Mutations in a minibinder against a Candidatus Marinimicrobia flagellar protein

The target was a flagellar protein from Candidatus Marinimicrobia.

Target sequence: MDQVRSVPRTGSPGAVTDTRPASDVTPFSEILGNKIKESDGLKFSAHAVRRLDDRGIMLSQNELSRLESGVQKMVDKGAQSSLLLMDDNAYIVSVKNRTVITAMDMQAARENVFTNIDSVAFL

Starting binder sequence: SENIIDFIFEFLEEFNISDEERKEITELLRLFIRTGGTLIIILDDNSITIEFGGIRIEFPKKN

Predicted structure:
Amino acid sequence: MDQVRSVPRTGSPGAVTDTRPASDVTPFSEILGNKIKESDGLKFSAHAVRRLDDRGIMLSQNELSRLESGVQKMVDKGAQSSLLLMDDNAYIVSVKNRTVITAMDMQAARENVFTNIDSVAFL
Amino acid sequence: SENIIDFIFEFLEEFNISDEERKEITELLRLFIRTGGTLIIILDDNSITIEFGGIRIEFPKKN
Repeated sequence: MDQVRSVPRTGSPGAVTDTRPASDVTPFSEILGNKIKESDGLKFSAHAVRRLDDRGIMLSQNELSRLESGVQKMVDKGAQSSLLLMDDNAYIVSVKNRTVITAMDMQAARENVFTNIDSVAFL
Repeated sequence: SENIIDFIFEFLEEFNISDEERKEITELLRLFIRTGGTLIIILDDNSITIEFGGIRIEFPKKN
């Protein structure tokens, strides 16, 4: 019955069709530690980690791979700063640094002004 | 889904696209929604490019 940091177990997009026992997932900070040890991997800023933790967003290995692949595609297009949209979340990524700068849900993204990005990808 | 289409057009509203360009983009978005994959928008100094499945639509930026 332990709560992941400020994460409601209900209302997660992953639980919309049926009840999922996904409340005991690995904390995202631990996942980041493992990814940092892999060279050329996608990095997450402290701010992005806090935003994901606050919203209870736990990226699976599949979701991390999709983000990494998306960033690589933006590298191939010569992008430097991208907005990546995956599922119901938005990620601002410094493609130059391969670093997720912040994360937000789609509602917050629709209310934001994105003035310093040069590309958008829908994954 | 419709949230993605709405988001794309709300995002593109900053660039004052024409009705004709909007029709072209809508057709590409419907293909994207039907088939999945990755849709990319590139914002250059003078143009906007939308890419999906090897299809590219490029149009000039307007004030």

Binding was never measured, and all structures and outcomes described here are computed predictions.

Step 1 introduced D6Y+I40R into the binder, and predicted recognition of the target was far poorer than in the starting design, which remained the baseline. Binder D6, in the first helix, had only grazed target R110, while binder I40, in the first strand, had rested against target M74. The variant could not be placed reliably on the target. A charged arginine may suit the methionine poorly, but the two mutations were not separated.

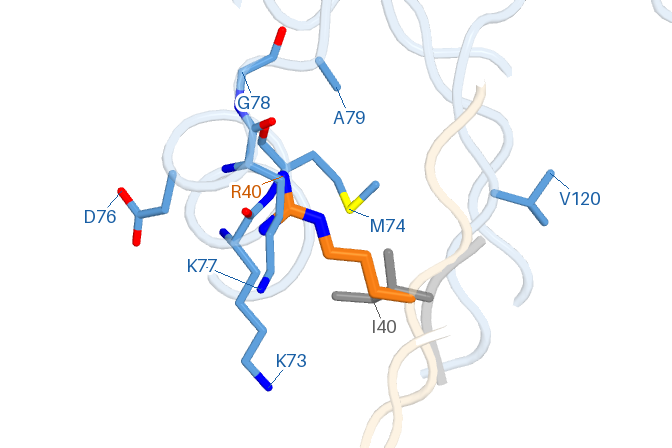
I40R overlaid on the earlier pose near target K73, M74 and K77, with the old side chain gray, the new one orange and target residues blue. In every panel, a dashed line is a polar contact in that particular model; the text goes by what most predictions agree on, which may be fewer bonds.

Step 2 evaluated F11L, in the first helix, and gave a tighter predicted binder than the baseline. Binder F11 had touched target I117 and V120. Leucine kept only V120, and binder F7 lost its contact with target M106. These losses do not explain the gain, although a smaller hydrophobic side chain may have fitted more easily. F11L was carried forward.

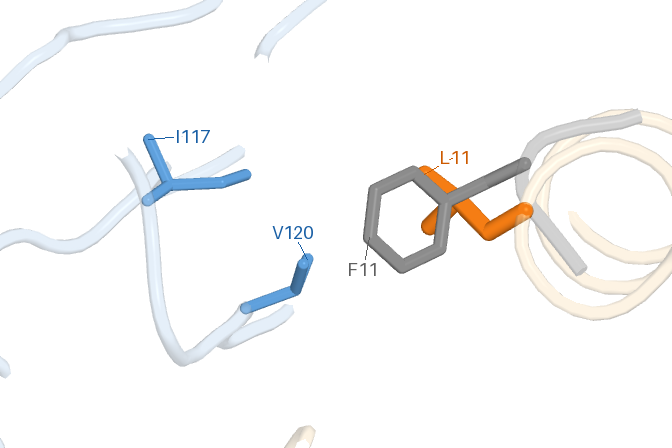
F11L beside target I117 and V120.

In step 3, D6G was predicted to make the binder less potent at binding than the baseline, and it was dropped. Glycine, like aspartate, made only marginal contact with target R110, so the interface offered no explanation. Its flexible backbone may instead have destabilized the first helix.

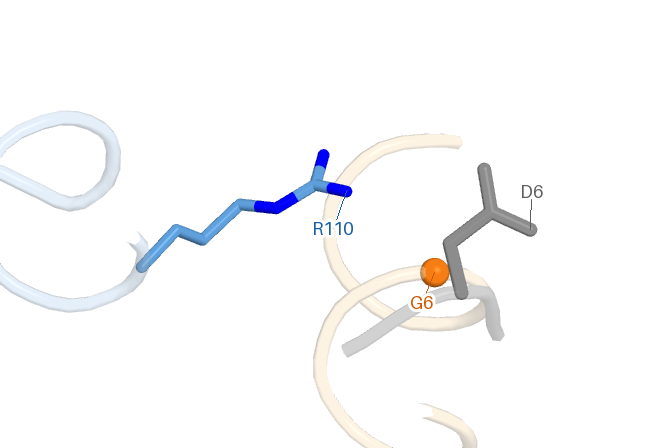
D6G near target R110.

In the I41V variant of step 4, modelled recognition was far poorer than in the baseline. This first-strand position kept its backbone hydrogen bond to target V120 but no longer reached target F122, and binder I42 lost contact with target K77. Valine is just one carbon smaller than isoleucine, which suggests that the strand's fit depended on side-chain reach as well as backbone pairing. The binder kept I41.

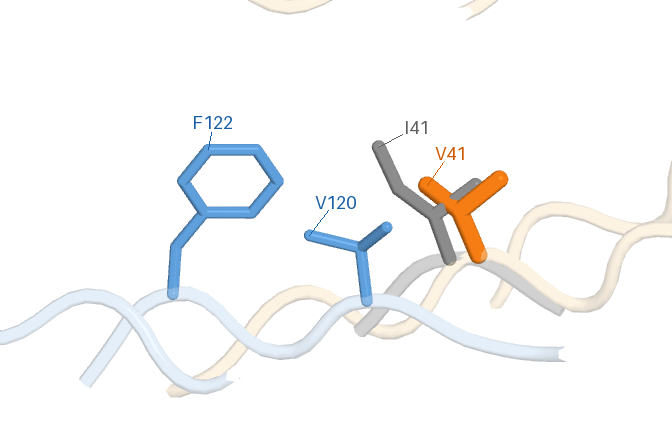
I41V with target V120 and F122.

Step 5 tested L39Y, and the result was a much looser predicted binder than the baseline. Binder L39, in the first strand, had held target F122 through both a backbone hydrogen bond and side-chain contact. The variant had no dependable binding geometry and was discarded. The bulkier, more rigid tyrosine may have crowded the spot where the two backbones paired.

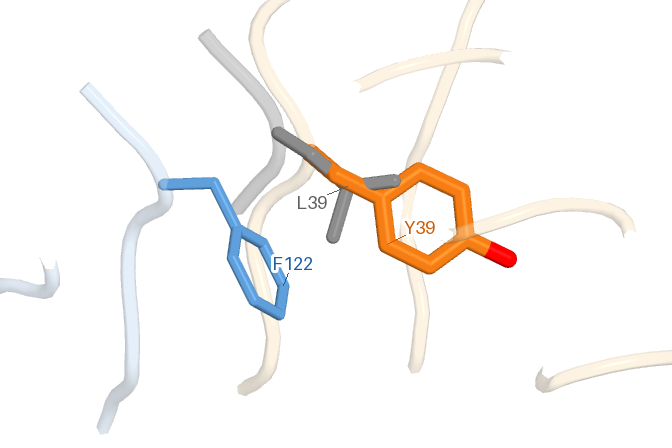
L39Y next to target F122.

In step 6, E51D was expected to leave the binder far less potent at binding than the baseline. Binder E51, in the second strand, had formed a salt bridge with target K77, whereas the aspartate variant gave no convincing complex. The charge was unchanged, so the shorter side chain probably could not reach the lysine as well. The baseline stood.

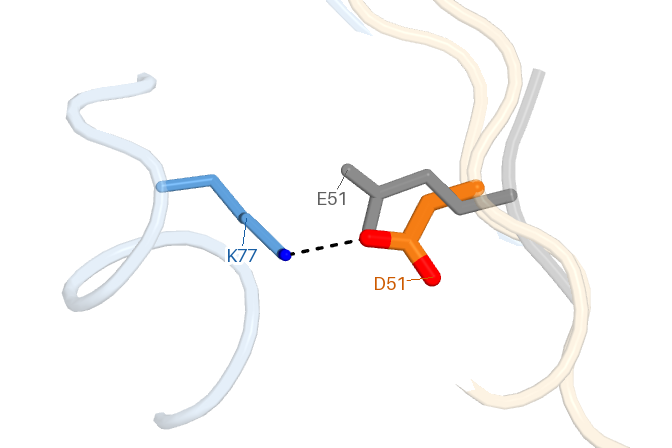
E51D and target K77.

With D6I+E51I in step 7, computed recognition fell far below the baseline, and neither mutation was kept. Binder I6 still only brushed target R110. Binder I51 lay against target K77 but could not form the salt bridge, and that lysine now touched binder I40 instead of I42. Losing the charge pair is a plausible cause, though D6I may have contributed.

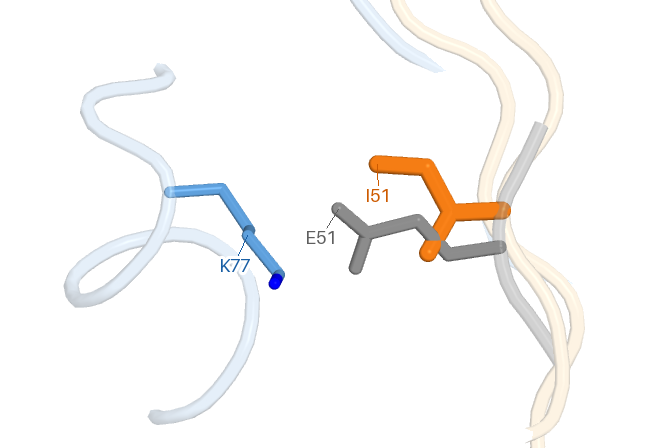
E51I beside target K77.

Step 8 examined F7Y, in the first helix, and produced a looser predicted binder than the baseline. Binder F7 had nestled among target L83, L85, R110 and F122. Tyrosine kept the others but lost F122. Its hydroxyl was probably unwelcome in this largely hydrophobic patch, since burying a polar group without a partner is costly. Phenylalanine stayed.

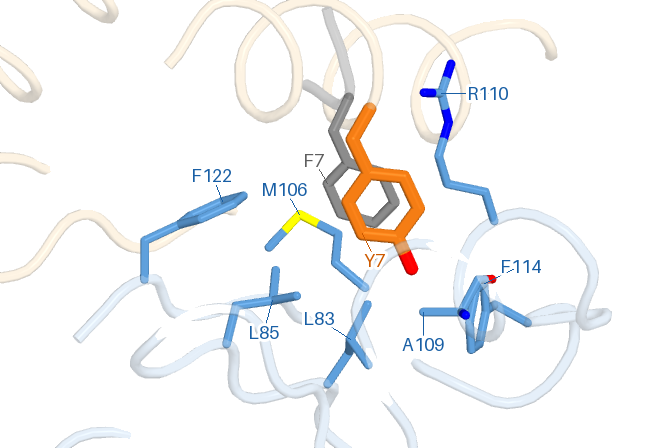
F7Y among target L83, L85, R110 and F122.

In step 9, I42L+L43Y was predicted to leave the binder about as potent at binding as the baseline. In the first strand, L42 preserved the contact with target K77. Binder Y43 kept the backbone hydrogen bond and packing with target D118 and also reached target S119 and V120, while binder F7 regained target M106. The added contacts brought no clear benefit, and the pair was not adopted.

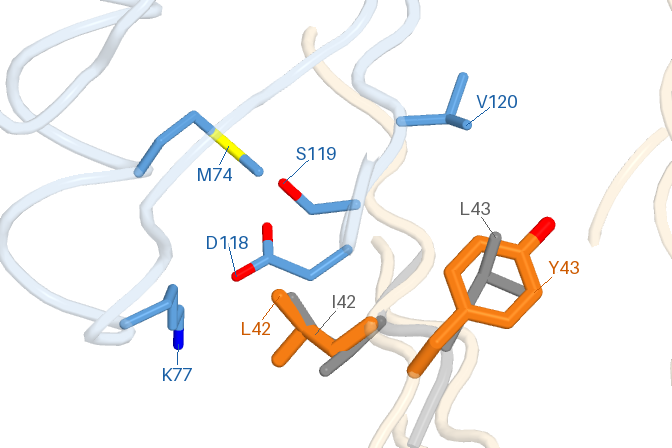
I42L+L43Y with target K77, D118, S119 and V120.

In the F32L variant of step 10, predicted recognition was far poorer than in the baseline. Binder F32 had reached from the second helix to target F122, but leucine made no persistent contact with the target. A regained contact between binder I41 and target V120 did not compensate. The larger aromatic ring was probably needed to span the gap, and it was retained.

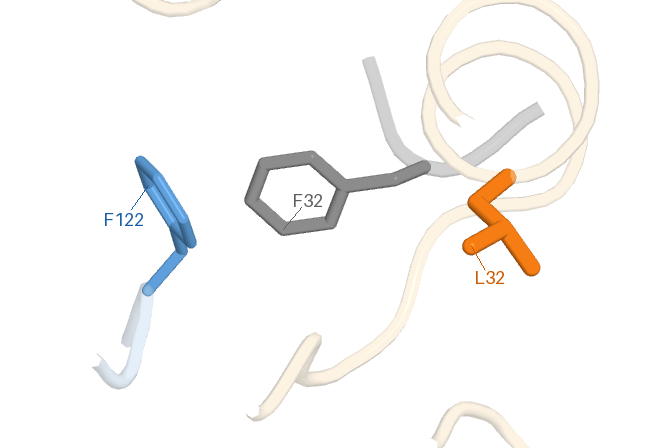
F32L near target F122.

Step 11 evaluated T38V+E51K, which gave a far looser modelled binder than the baseline and was set aside. Binder T38, in the loop before the first strand, had hydrogen-bonded to target K73, and binder E51 had paired with target K77. No reliable arrangement emerged for the variant. Valine lacks threonine's hydroxyl, and the new lysine could repel target K77, so either mutation may have done harm.

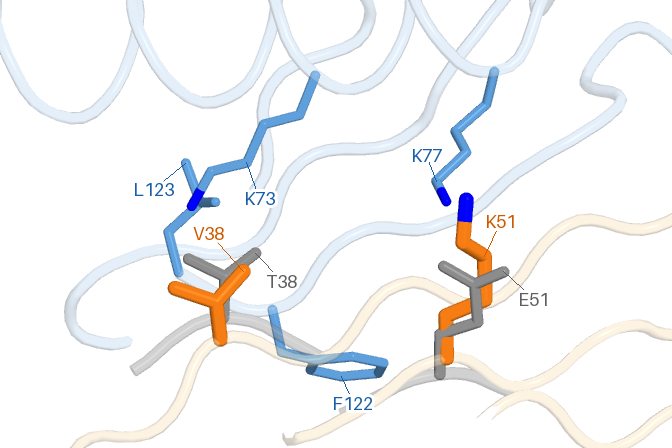
T38V+E51K overlaid on the earlier pose near target K73 and K77.

In step 12, L11G was computed to make the binder less potent at binding than the baseline. Binder L11 had leaned on target V120, whereas glycine only skimmed target F114, which binder F43's predecessor in the sequence, L43, now also contacted. Taken with step 2, this suggests that a medium-sized hydrophobic side chain suited the position. Glycine may also have loosened the helix. Leucine was kept.

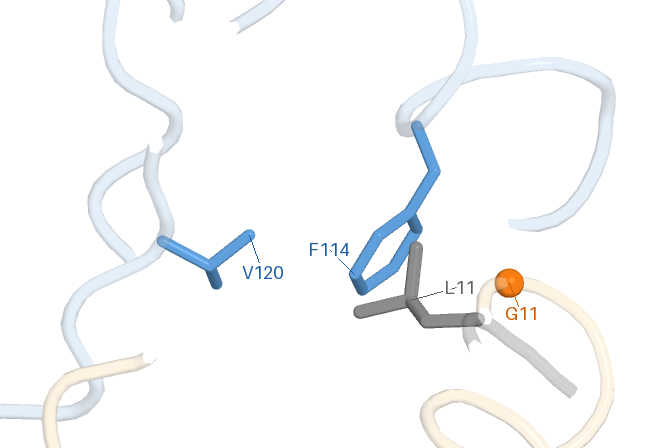
L11G with target F114 and V120.

In the E51A variant of step 13, predicted recognition was far below the baseline. Alanine could not supply the salt bridge to target K77, and the binder's placement became uncertain. Together with E51D, this single mutation implied that both the charge and the length of glutamate mattered. The baseline was unchanged.

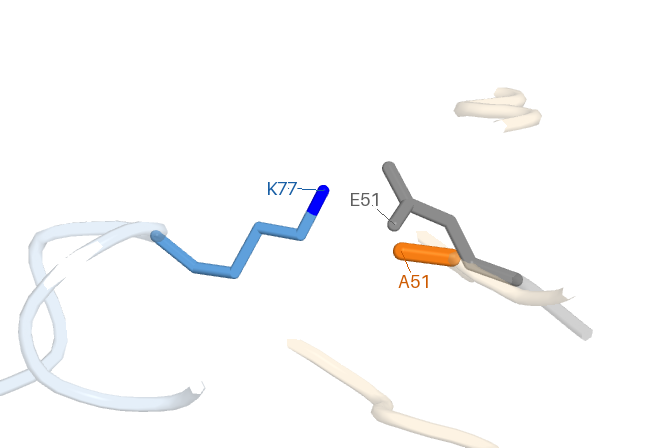
E51A near target K77.

Step 14 tested I8V, in the first helix, and yielded a tighter predicted binder than the baseline. Valine maintained the contact with target F122, and binder N3 gained a hydrogen bond to target R110. The smaller side chain may have let the helix settle more favorably against the target. I8V joined F11L in the baseline.

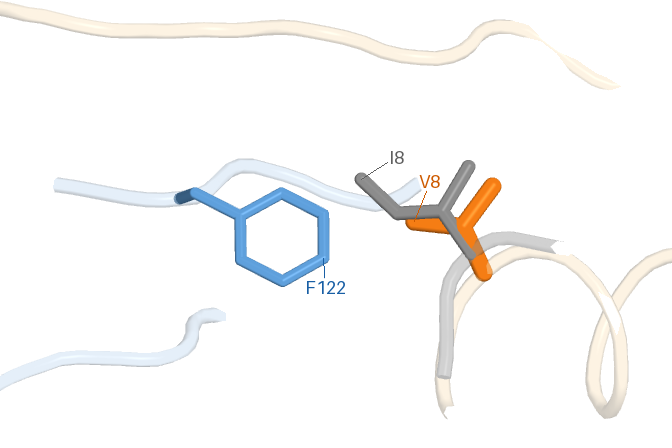
I8V beside target F122.

In step 15, N3M+L43F was predicted to make the binder far more potent at binding than the baseline. Near the start of the first helix, M3 exchanged the hydrogen bond to target R110 for packing against target M106 and R110. Flexible, nonpolar methionine plausibly suited both its methionine neighbor and the arginine's aliphatic stem. Binder F43 made the same backbone hydrogen bond and side-chain contact with target D118 as leucine had. Neither mutation was tested alone, so the gain cannot be assigned to one. Both were carried forward.

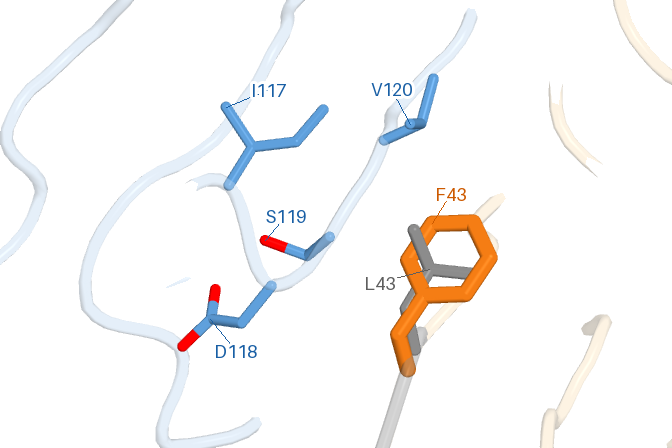
L43F with target I117, D118, S119 and V120.

In the I40L variant of step 16, modelled recognition was about equal to that of the baseline. Leucine kept the first strand's contact with target M74 and added target A121. Binder T38 now lay against target K73 without hydrogen-bonding to it. These changes may have offset each other, and the mutation was not adopted.

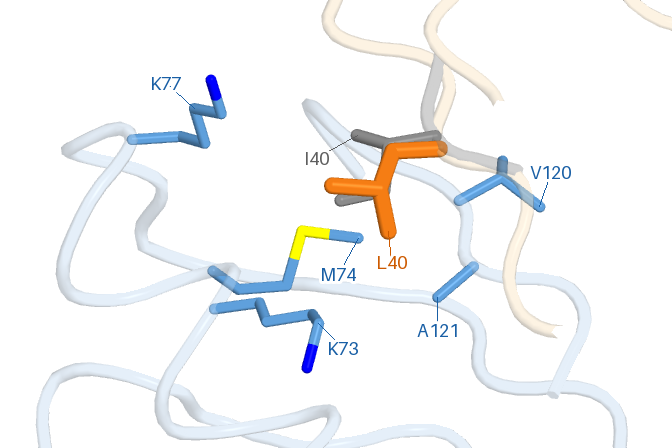
I40L near target K73, M74 and A121.

The best design overall came from step 15 and carried N3M+I8V+F11L+L43F. It was predicted to bind far better than the starting design, with a confidently modelled interface.

Final binder sequence: SEMIIDFVFELLEEFNISDEERKEITELLRLFIRTGGTLIIIFDDNSITIEFGGIRIEFPKKN

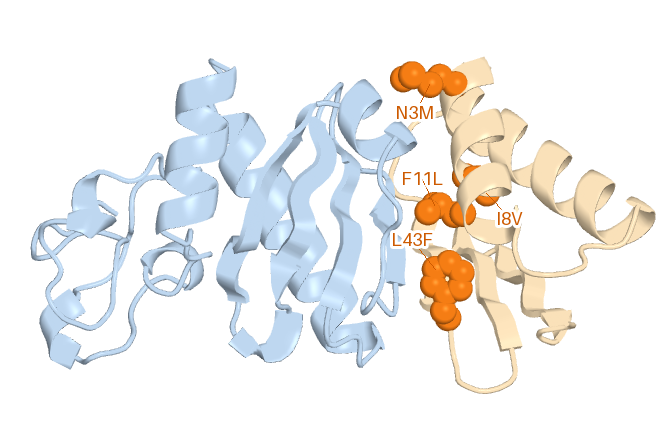
The final complex, with the target pale blue, the binder pale orange and the side chains that differ from the start as orange spheres.

The predictions favored a binder whose first strand paired, through the backbones of positions 39, 41 and 43, with target F122, V120 and D118. Target F122 was the hydrophobic center, surrounded by binder I4, F7, V8, F32 and L39. On the binder's helices, phenylalanine was preferred at 7 and 32, valine at 8 and leucine at 11. Binder M3 and F43 were favored as a pair, and position 40 accepted isoleucine or leucine against target M74. Polar contacts joined binder E51 to target K77, binder E10 to target R110 and binder T38 to target K73, though only E51 was tested by itself.

The predictions argued against shortening or neutralizing binder E51, trimming F32 or I41, placing tyrosine at 7 or 39, and putting glycine at 6 or 11 in the first helix. Arginine at 40 and lysine at 51 were also suspect, although each appeared only alongside another mutation.